# Tuning a minibinder against a DUF3108 domain-containing protein

The target, a DUF3108 domain-containing protein from Bacteroidota: MKSLLFTIFLTIAFLELAAQKCGSLYFSSGKKTIQLASYTRRGDDDGQIVYKISNISVKGNTSSSQINVQIFDKLQKLIGSNICNVKCNGNILLLDMKFFLPQQQIEQFKNAAIKEKAAFLEYPIALQPGDRLKDGIFEMEADKNGLELILKMEITERAVAGKEKVSTSAGAWDCFVIKSTTKLSIKTGPISIPIQFETTEWFNPSAGIIKTTNSTGYTEIVAIN

The starting 63-residue minibinder: MTEQQKEIIKKLEEYGKTIENKKQKEQLAIIADFIVDPLGEQIKDDGEFKEIVEKVIKKIKEN

Predicted complex (target, then binder):
């Protein structure tokens, strides 16, 4: 009886330590699919995003996985997809900056010759309001039979603005509110346009990004399976 | 997008129909997707949006 209780206590303690590290993130936890609902600023249906999780690796206090990001419009048509990597390096979640690309607009270059350097946006698991977070810089060059696209994206001025509870159909989360500026430069041949917008993210250190807003609308997690 | 931005997009689409050079037409189609979203969804100033679109058209005509 006493040795069984001691064994159970030690087993529970180990599980709690693993849950407080990279293994507790839903990208690393053995879950297969994450569904997000997309809404316009007015709250109207704007489709959904599906993350299909694969290639999960957990080694000590590090983890990684591969995400097939699928974007659906409100008619449930697949309008964009991409392969993104997620890593956790001890106390930092590393999200592939491709997560933040306008997937529908780059879809035609999916199978083109692409030159890119892997870039990650960092989310420390230990945060407090007022923290400044590291900039992310991403560049992609794609060529589809002589039709060139050059995309540069900078996510800067990243700061933890506060704490907030978020409720979705998938749960309730204690989140840090992270605000940032995205600068996107799009060029094809002689034509270029600059785009700049503000983003707010609700980040839970155990579960990841729960909700995101910008001037277009918002997305939030609605199912984890 | 504002109603004026929607009118500017319609004019851009009509201009695109007049382009005979296939590569220029395809370049405009690529950029137009980004002009609608995220540009048109993020920029609220009709004058700023119009200026960006007019610069795109000017660049096509110059090349």
């Amino acid at each position: 009886m006493k040795s069984l209780l001691f064994t159970i206590f030690l087993t529970i303690a180990f599980l709690e330590l693993a849950a407080q590290k990279c293994g507790s993130l839903y990208f690393s936890s053995g879950k297969k699919t994450i569904q997000l609902a997309s809404y316009t600023r007015r709250g109207d249906d704007d489709g959904q995003i599906v993350y299909k999780i694969s290639n999960i690796s957990v080694k000590g206090n590090t983890s990684s996985s591969q995400i097939n990001v699928q974007i659906f419009d409100k008619l449930q048509k697949l309008i964009g997809s991409n392969i993104c990597n997620v890593k956790c390096n001890g106390n930092i979640l590393l999200l592939d900056m491709k997560f933040f690309l306008p997937q529908q607009q780059i879809e035609q270059f999916k199978n083109a010759a692409i030159k890119e350097k892997a870039a990650f946006l960092e989310y420390p698991i230990a945060l407090q309001p007022g923290d400044r977070l590291k900039d992310g810089i991403f560049e992609m060059e794609a060529d589809k039979n002589g039709l060139e696209l050059i995309l540069k994206m900078e996510i800067t001025e990243r700061a933890v603005a506060g704490k907030e509870k978020v409720s979705t159909s998938a749960g309730a989360w204690d989140c840090f509110v992270i605000k940032s500026t995205t600068k996107l430069s799009i060029k094809t041949g002689p034509i270029s346009i600059p785009i700049q917008f503000e983003t707010t993210e609700w980040f839970n250190p155990s579960a990841g990004i729960i909700k995101t807003t910008n001037s277009t609308g918002y997305t939030e997690i609605v199912a984890i399976n | 997008m504002t109603e004026q931005q929607k009118e500017i997009i319609k004019k851009l689409e009509e201009y695109g129909k007049t382009i005979e050079n296939k590569k220029q037409k395809e370049q405009l189609a690529i950029i137009a997707d980004f002009i609608v979203d995220p540009l048109g969804e993020q920029i609220k100033d009709d004058g700023e949006f119009k200026e960006i679109v007019e610069k795109v058209i000017k660049k096509i005509k110059e090349n």

The site combines hydrophobic strand residues on the target, including L147, I186, I191, I193 and I195, with a helical stretch at Q104, Q105 and I106. The binder faced it with helices 2, 3 and 4. All structures and binding effects here are computed predictions rather than measurements.

## Q42R

Binder Q42, in helix 3, lay against target F197 and hydrogen-bonded to S215 and T216. This candidate's engagement with the target likely faded. Arginine instead formed a salt bridge with target D46 and a hydrogen bond with Q104. The binder shifted, drawing its L12 and Y15 into the interface while helix 2 lost target L147. The new bonds apparently could not replace glutamine's fit.

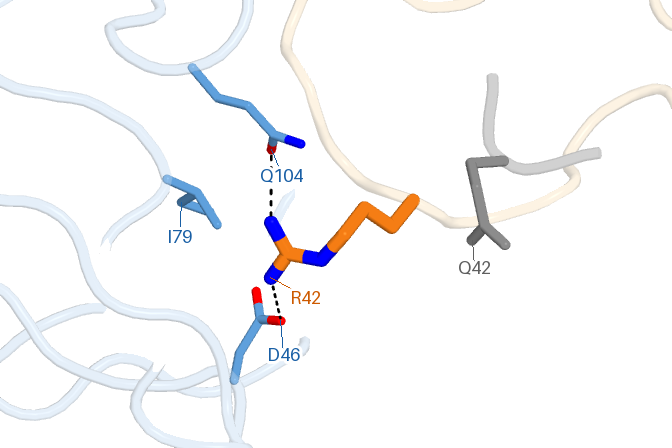
Q42R with target D46, I79 and Q104; close-ups show the old side chain in gray, the new in orange and the target in blue. Each close-up shows one of several predicted models, with close polar atoms joined by dashes; the text counts only contacts that most of the models share.

## E41T

Neighboring binder E41 touched target T216 and bonded to S215 through its backbone. Scoring E41T suggested poorer binding. Threonine kept T216 but lost the bond, and the binder shifted much as before. A β-branched residue may have strained this short helix.

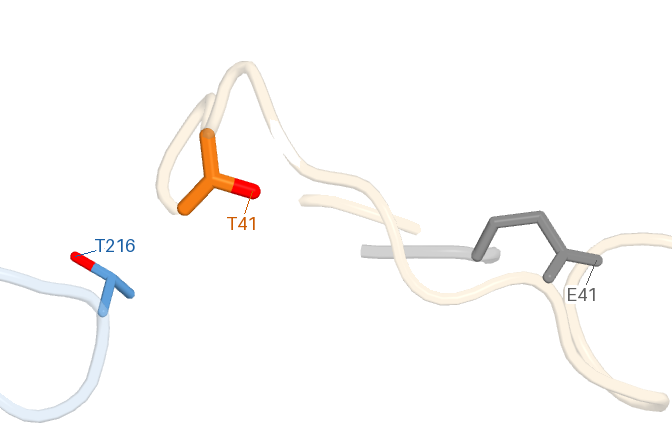
E41T beside target T216, with the old binder overlaid on the new pose.

## D37G

Binder D37, in the loop between helices 2 and 3, made a backbone hydrogen bond to target Q105. With D37G introduced, predicted affinity rose, making this the running best. Glycine hardly touched Q105, but the backbones of binder D33 and F34 now bonded to it, and P38 traded target I195 for Q104. Glycine's flexibility probably let the turn settle around Q105.

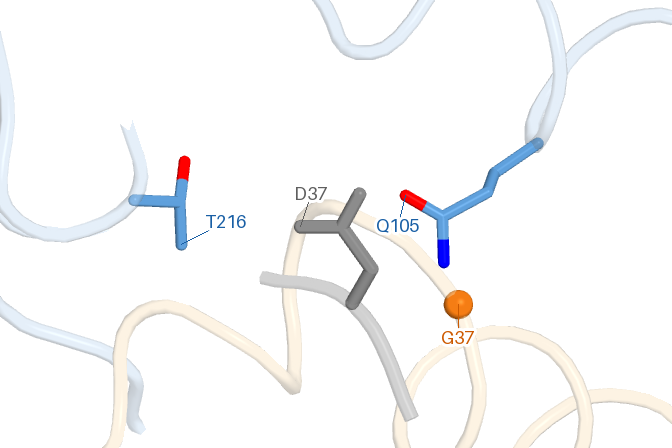
D37G with target Q105 and T216.

## I35M + I60L

Binder I35, in helix 2, rested on target I193, and I60, in helix 4, on I191. The variant's engagement likely intensified, and both mutations joined D37G in the running best. Each kept its hydrophobic partner, while binder I31 lost target I186. The contacts do not explain the gain, and neither mutation can be credited alone.

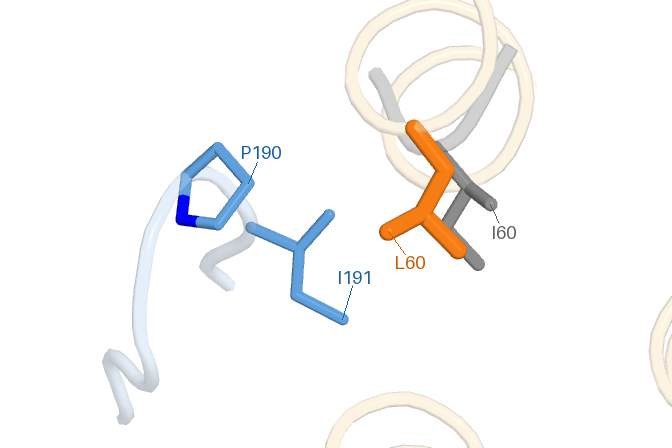
I60L with target P190 and I191.

## L28E + F34E

In helix 2, binder L28 only grazed target I191, whereas F34 nestled among Q105, I106, L149 and I186. Scoring the pair suggested far poorer binding, and no reliable bound structure emerged. A carboxylate is a poor substitute for an aromatic ring in oily surroundings, though L28E could also have been responsible.

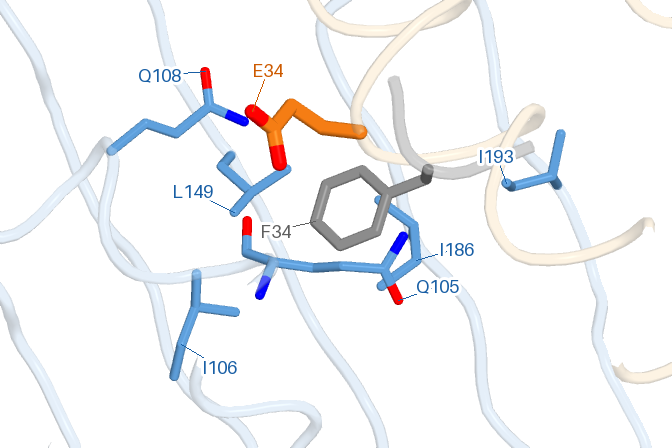
F34E overlaid on the earlier pose, among target Q105, I106, Q108, L149, I186 and I193.

## E26Q + I30N

Binder E26 and I30, a turn apart in helix 2, both touched target L147, and I30 also reached F109. With both replaced, predicted affinity fell sharply. Q26 found no stable partner, N30 turned to target Q108, and binder F34 lost target I106. Removing isoleucine's hydrophobic cover is a plausible cause, but it was not tested separately.

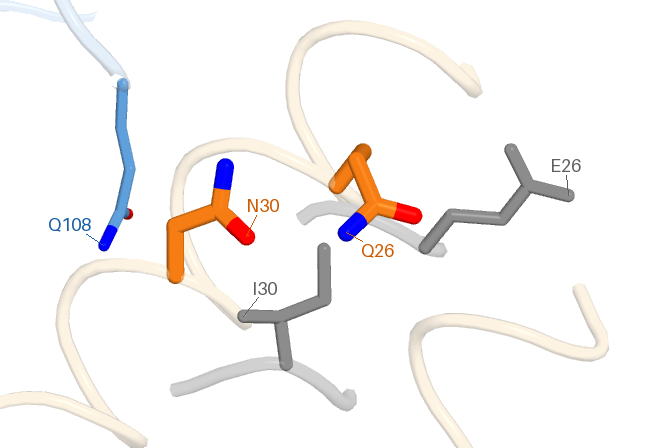
I30N and E26Q with target Q108.

## Q27I + P38R

Binder Q27, in helix 2, touched target T188, while P38 began helix 3 against Q104 and Q105. This variant's engagement likely weakened greatly. I27 reached target F109, K144 and L147, and R38 met I195, but the binder shifted and its I30 and I31 lost L147 and I191, respectively. Either mutation may have pulled helix 2 out of register.

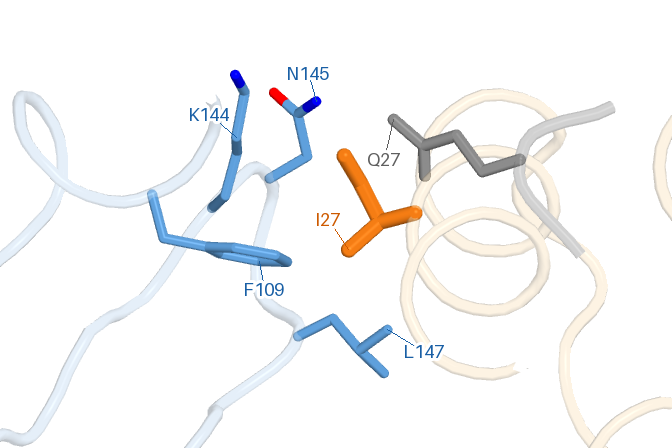
Q27I with target F109, K144, N145 and L147.

## E26M + K59W

Binder E26 leaned on target L147, and K59, in helix 4, brushed P190 and I191. Scoring this candidate suggested much poorer binding. The complex could not be modelled with confidence, leaving the cause unclear. Adding hydrophobic side chains beside hydrophobic target residues was evidently no guarantee of a fit.

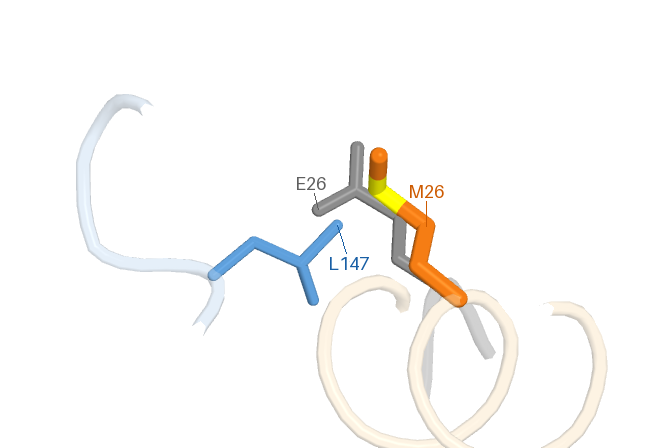
E26M with target L147.

## E26K

This candidate reversed the charge of binder E26, still beside target L147. Predicted affinity held about steady, and the running best stayed. Lysine kept the contact, suggesting that it depends on the side chain's carbon stem more than on its charge.

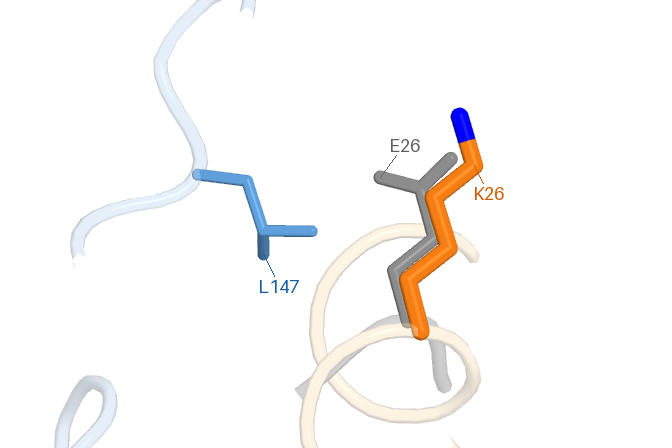
E26K with target L147.

## L39P + E41S

In helix 3, binder L39 contacted target P102, Q105, L184, I186 and I195, with a backbone bond to Q105. E41 by now only skimmed T216. Engagement likely remained about level, so neither mutation was kept.

Proline retained P102, L184 and I195 but, lacking a backbone NH, gave up the bond; serine stayed marginal. Binder D33 and F34 also lost their Q105 bonds. New contacts, from binder F34 to target P102 and from K59 to P190 and I191, may have compensated.

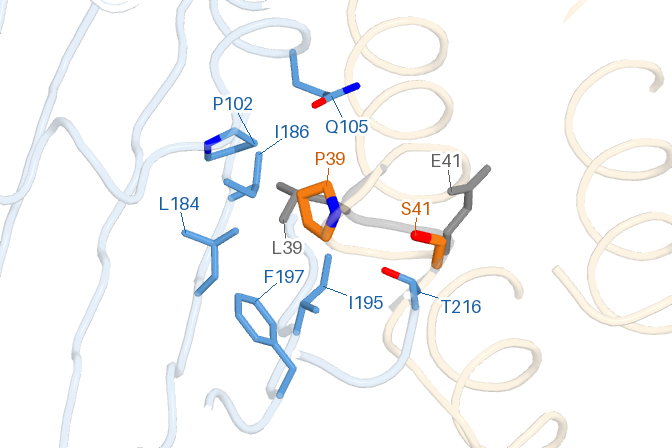
L39P and E41S with target P102, Q105, L184, I186, I195, F197 and T216.

## P38N

Binder P38 sat against target Q104 and Q105. Scoring P38N suggested far poorer binding. The binder docked differently, with asparagine just brushing target T216. Proline's rigid ring probably set the start of helix 3, which would also fit the earlier result with P38R.

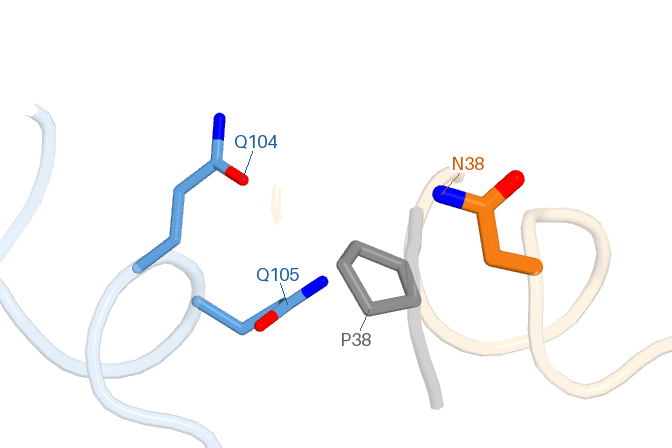
P38N with target Q104 and Q105.

## N63S

The binder's C-terminal N63 touched target P190. With serine there, predicted affinity barely moved, and the mutation was not carried forward. The contact survived, so a small polar residue seemed sufficient at this edge.

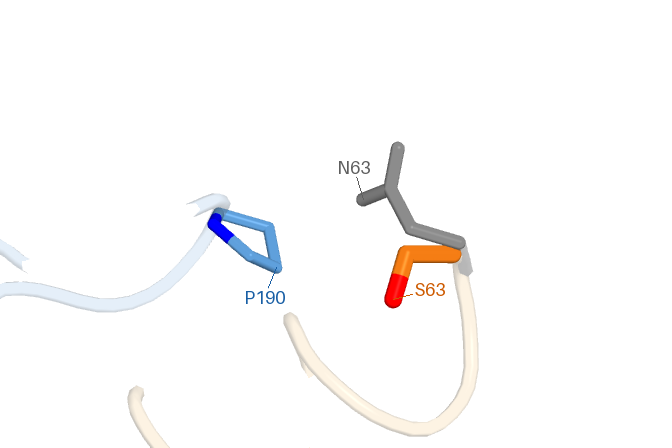
N63S with target P190.

## D33N

Binder D33, late in helix 2, bonded to target Q105 through its backbone. This variant's engagement likely remained steady, leaving the running best in place. Asparagine preserved that bond and added one to target Q108. The negative charge appeared dispensable, and the extra bond, perhaps competing with water, brought no clear benefit.

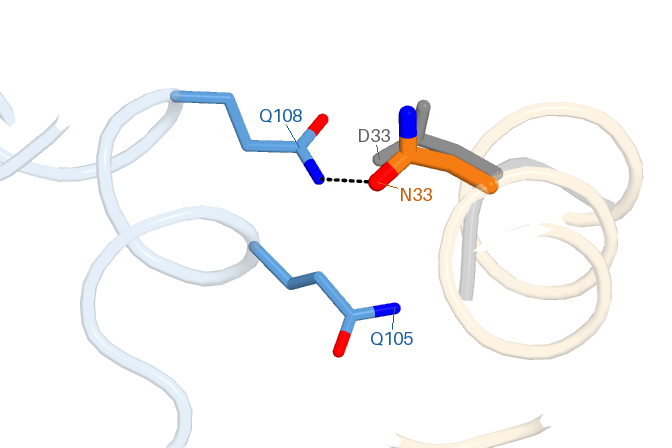
D33N with target Q105 and Q108.

## D33E

Here binder D33, with its backbone bond to target Q105, grew by one methylene. Scoring D33E suggested much poorer binding. Glutamate made no lasting contact, and the binder shifted, losing helix 2 contacts with target F109, L147 and T188. Since asparagine was tolerated, length seemed to matter more than charge.

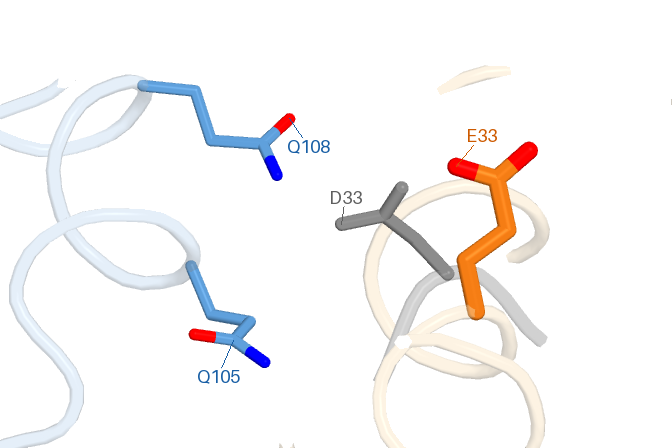
D33E with target Q105 and Q108.

## L28Q

Binder L28 lay at the fringe of the interface, barely reaching target I191. With L28Q introduced, predicted affinity plunged, and no dependable pose was found. So faint a contact cannot explain this; leucine may instead support the binder's own fold. The earlier L28E + F34E result therefore cannot be pinned on F34E.

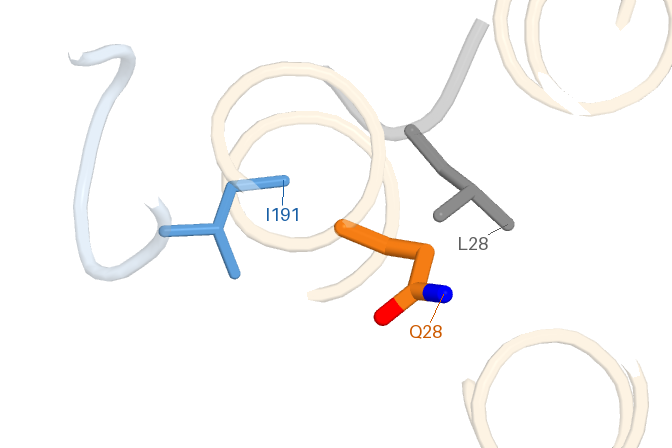
L28Q overlaid on the earlier pose, near target I191.

## M35I + G37D

This candidate restored two starting residues, where binder M35 rested on target I193 and G37 skimmed Q105. Its engagement likely faded. I35 kept I193 and D37 regained its Q105 bond, but binder D33 and F34 lost theirs, and P38 returned from target Q104 to I195. That mirrored D37G in reverse, pointing to the loop, although M35I may have contributed.

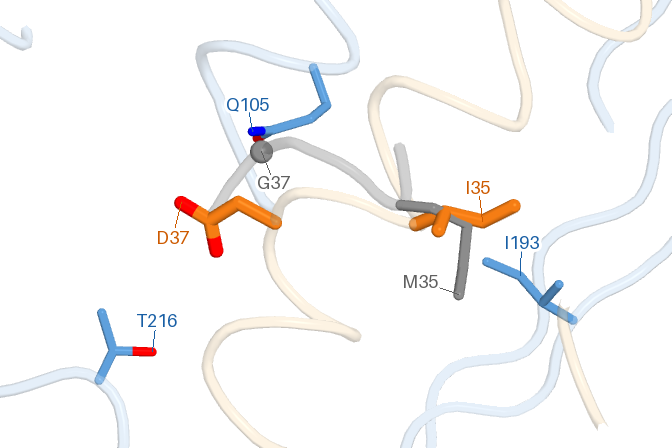
M35I and G37D with target Q105, I193 and T216.

## The resulting design

The best design overall carried I35M + D37G + I60L: MTEQQKEIIKKLEEYGKTIENKKQKEQLAIIADFMVGPLGEQIKDDGEFKEIVEKVIKKLKEN

It was predicted to bind better than the start, with a confidently modelled interface.

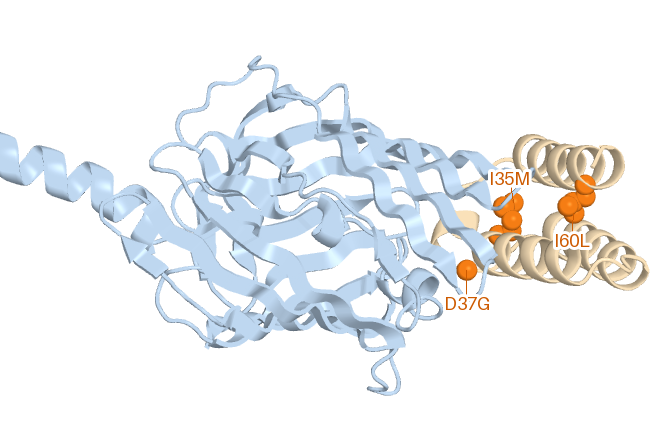
The whole final complex, with the target pale blue, the binder pale orange and the mutated side chains as orange spheres.

## What this target wants

The predictions favor a broad hydrophobic face. Binder I30 covered target F109 and L147, aromatic F34 met I106, L149 and I186, and L39 reached L184 and I195. Binder I31, M35, I52, V56 and L60 lined the target's I191 and I193 stretch.

They also favor a precise turn around target Q105: a short aspartate or asparagine at binder position 33, glycine at 37 and proline at 38. Beyond it, binder Q42 supplied an amide suited to hydrogen bonding with target N214, S215 and T216. Positions 26 and 63 tolerated lysine and serine, respectively.

The changes to avoid, by these predictions, are a polar residue at 28, glutamate at 33, replacing P38, threonine at 41 and arginine at 42. New contacts did not pay off when the binder slid out of its pose to make them.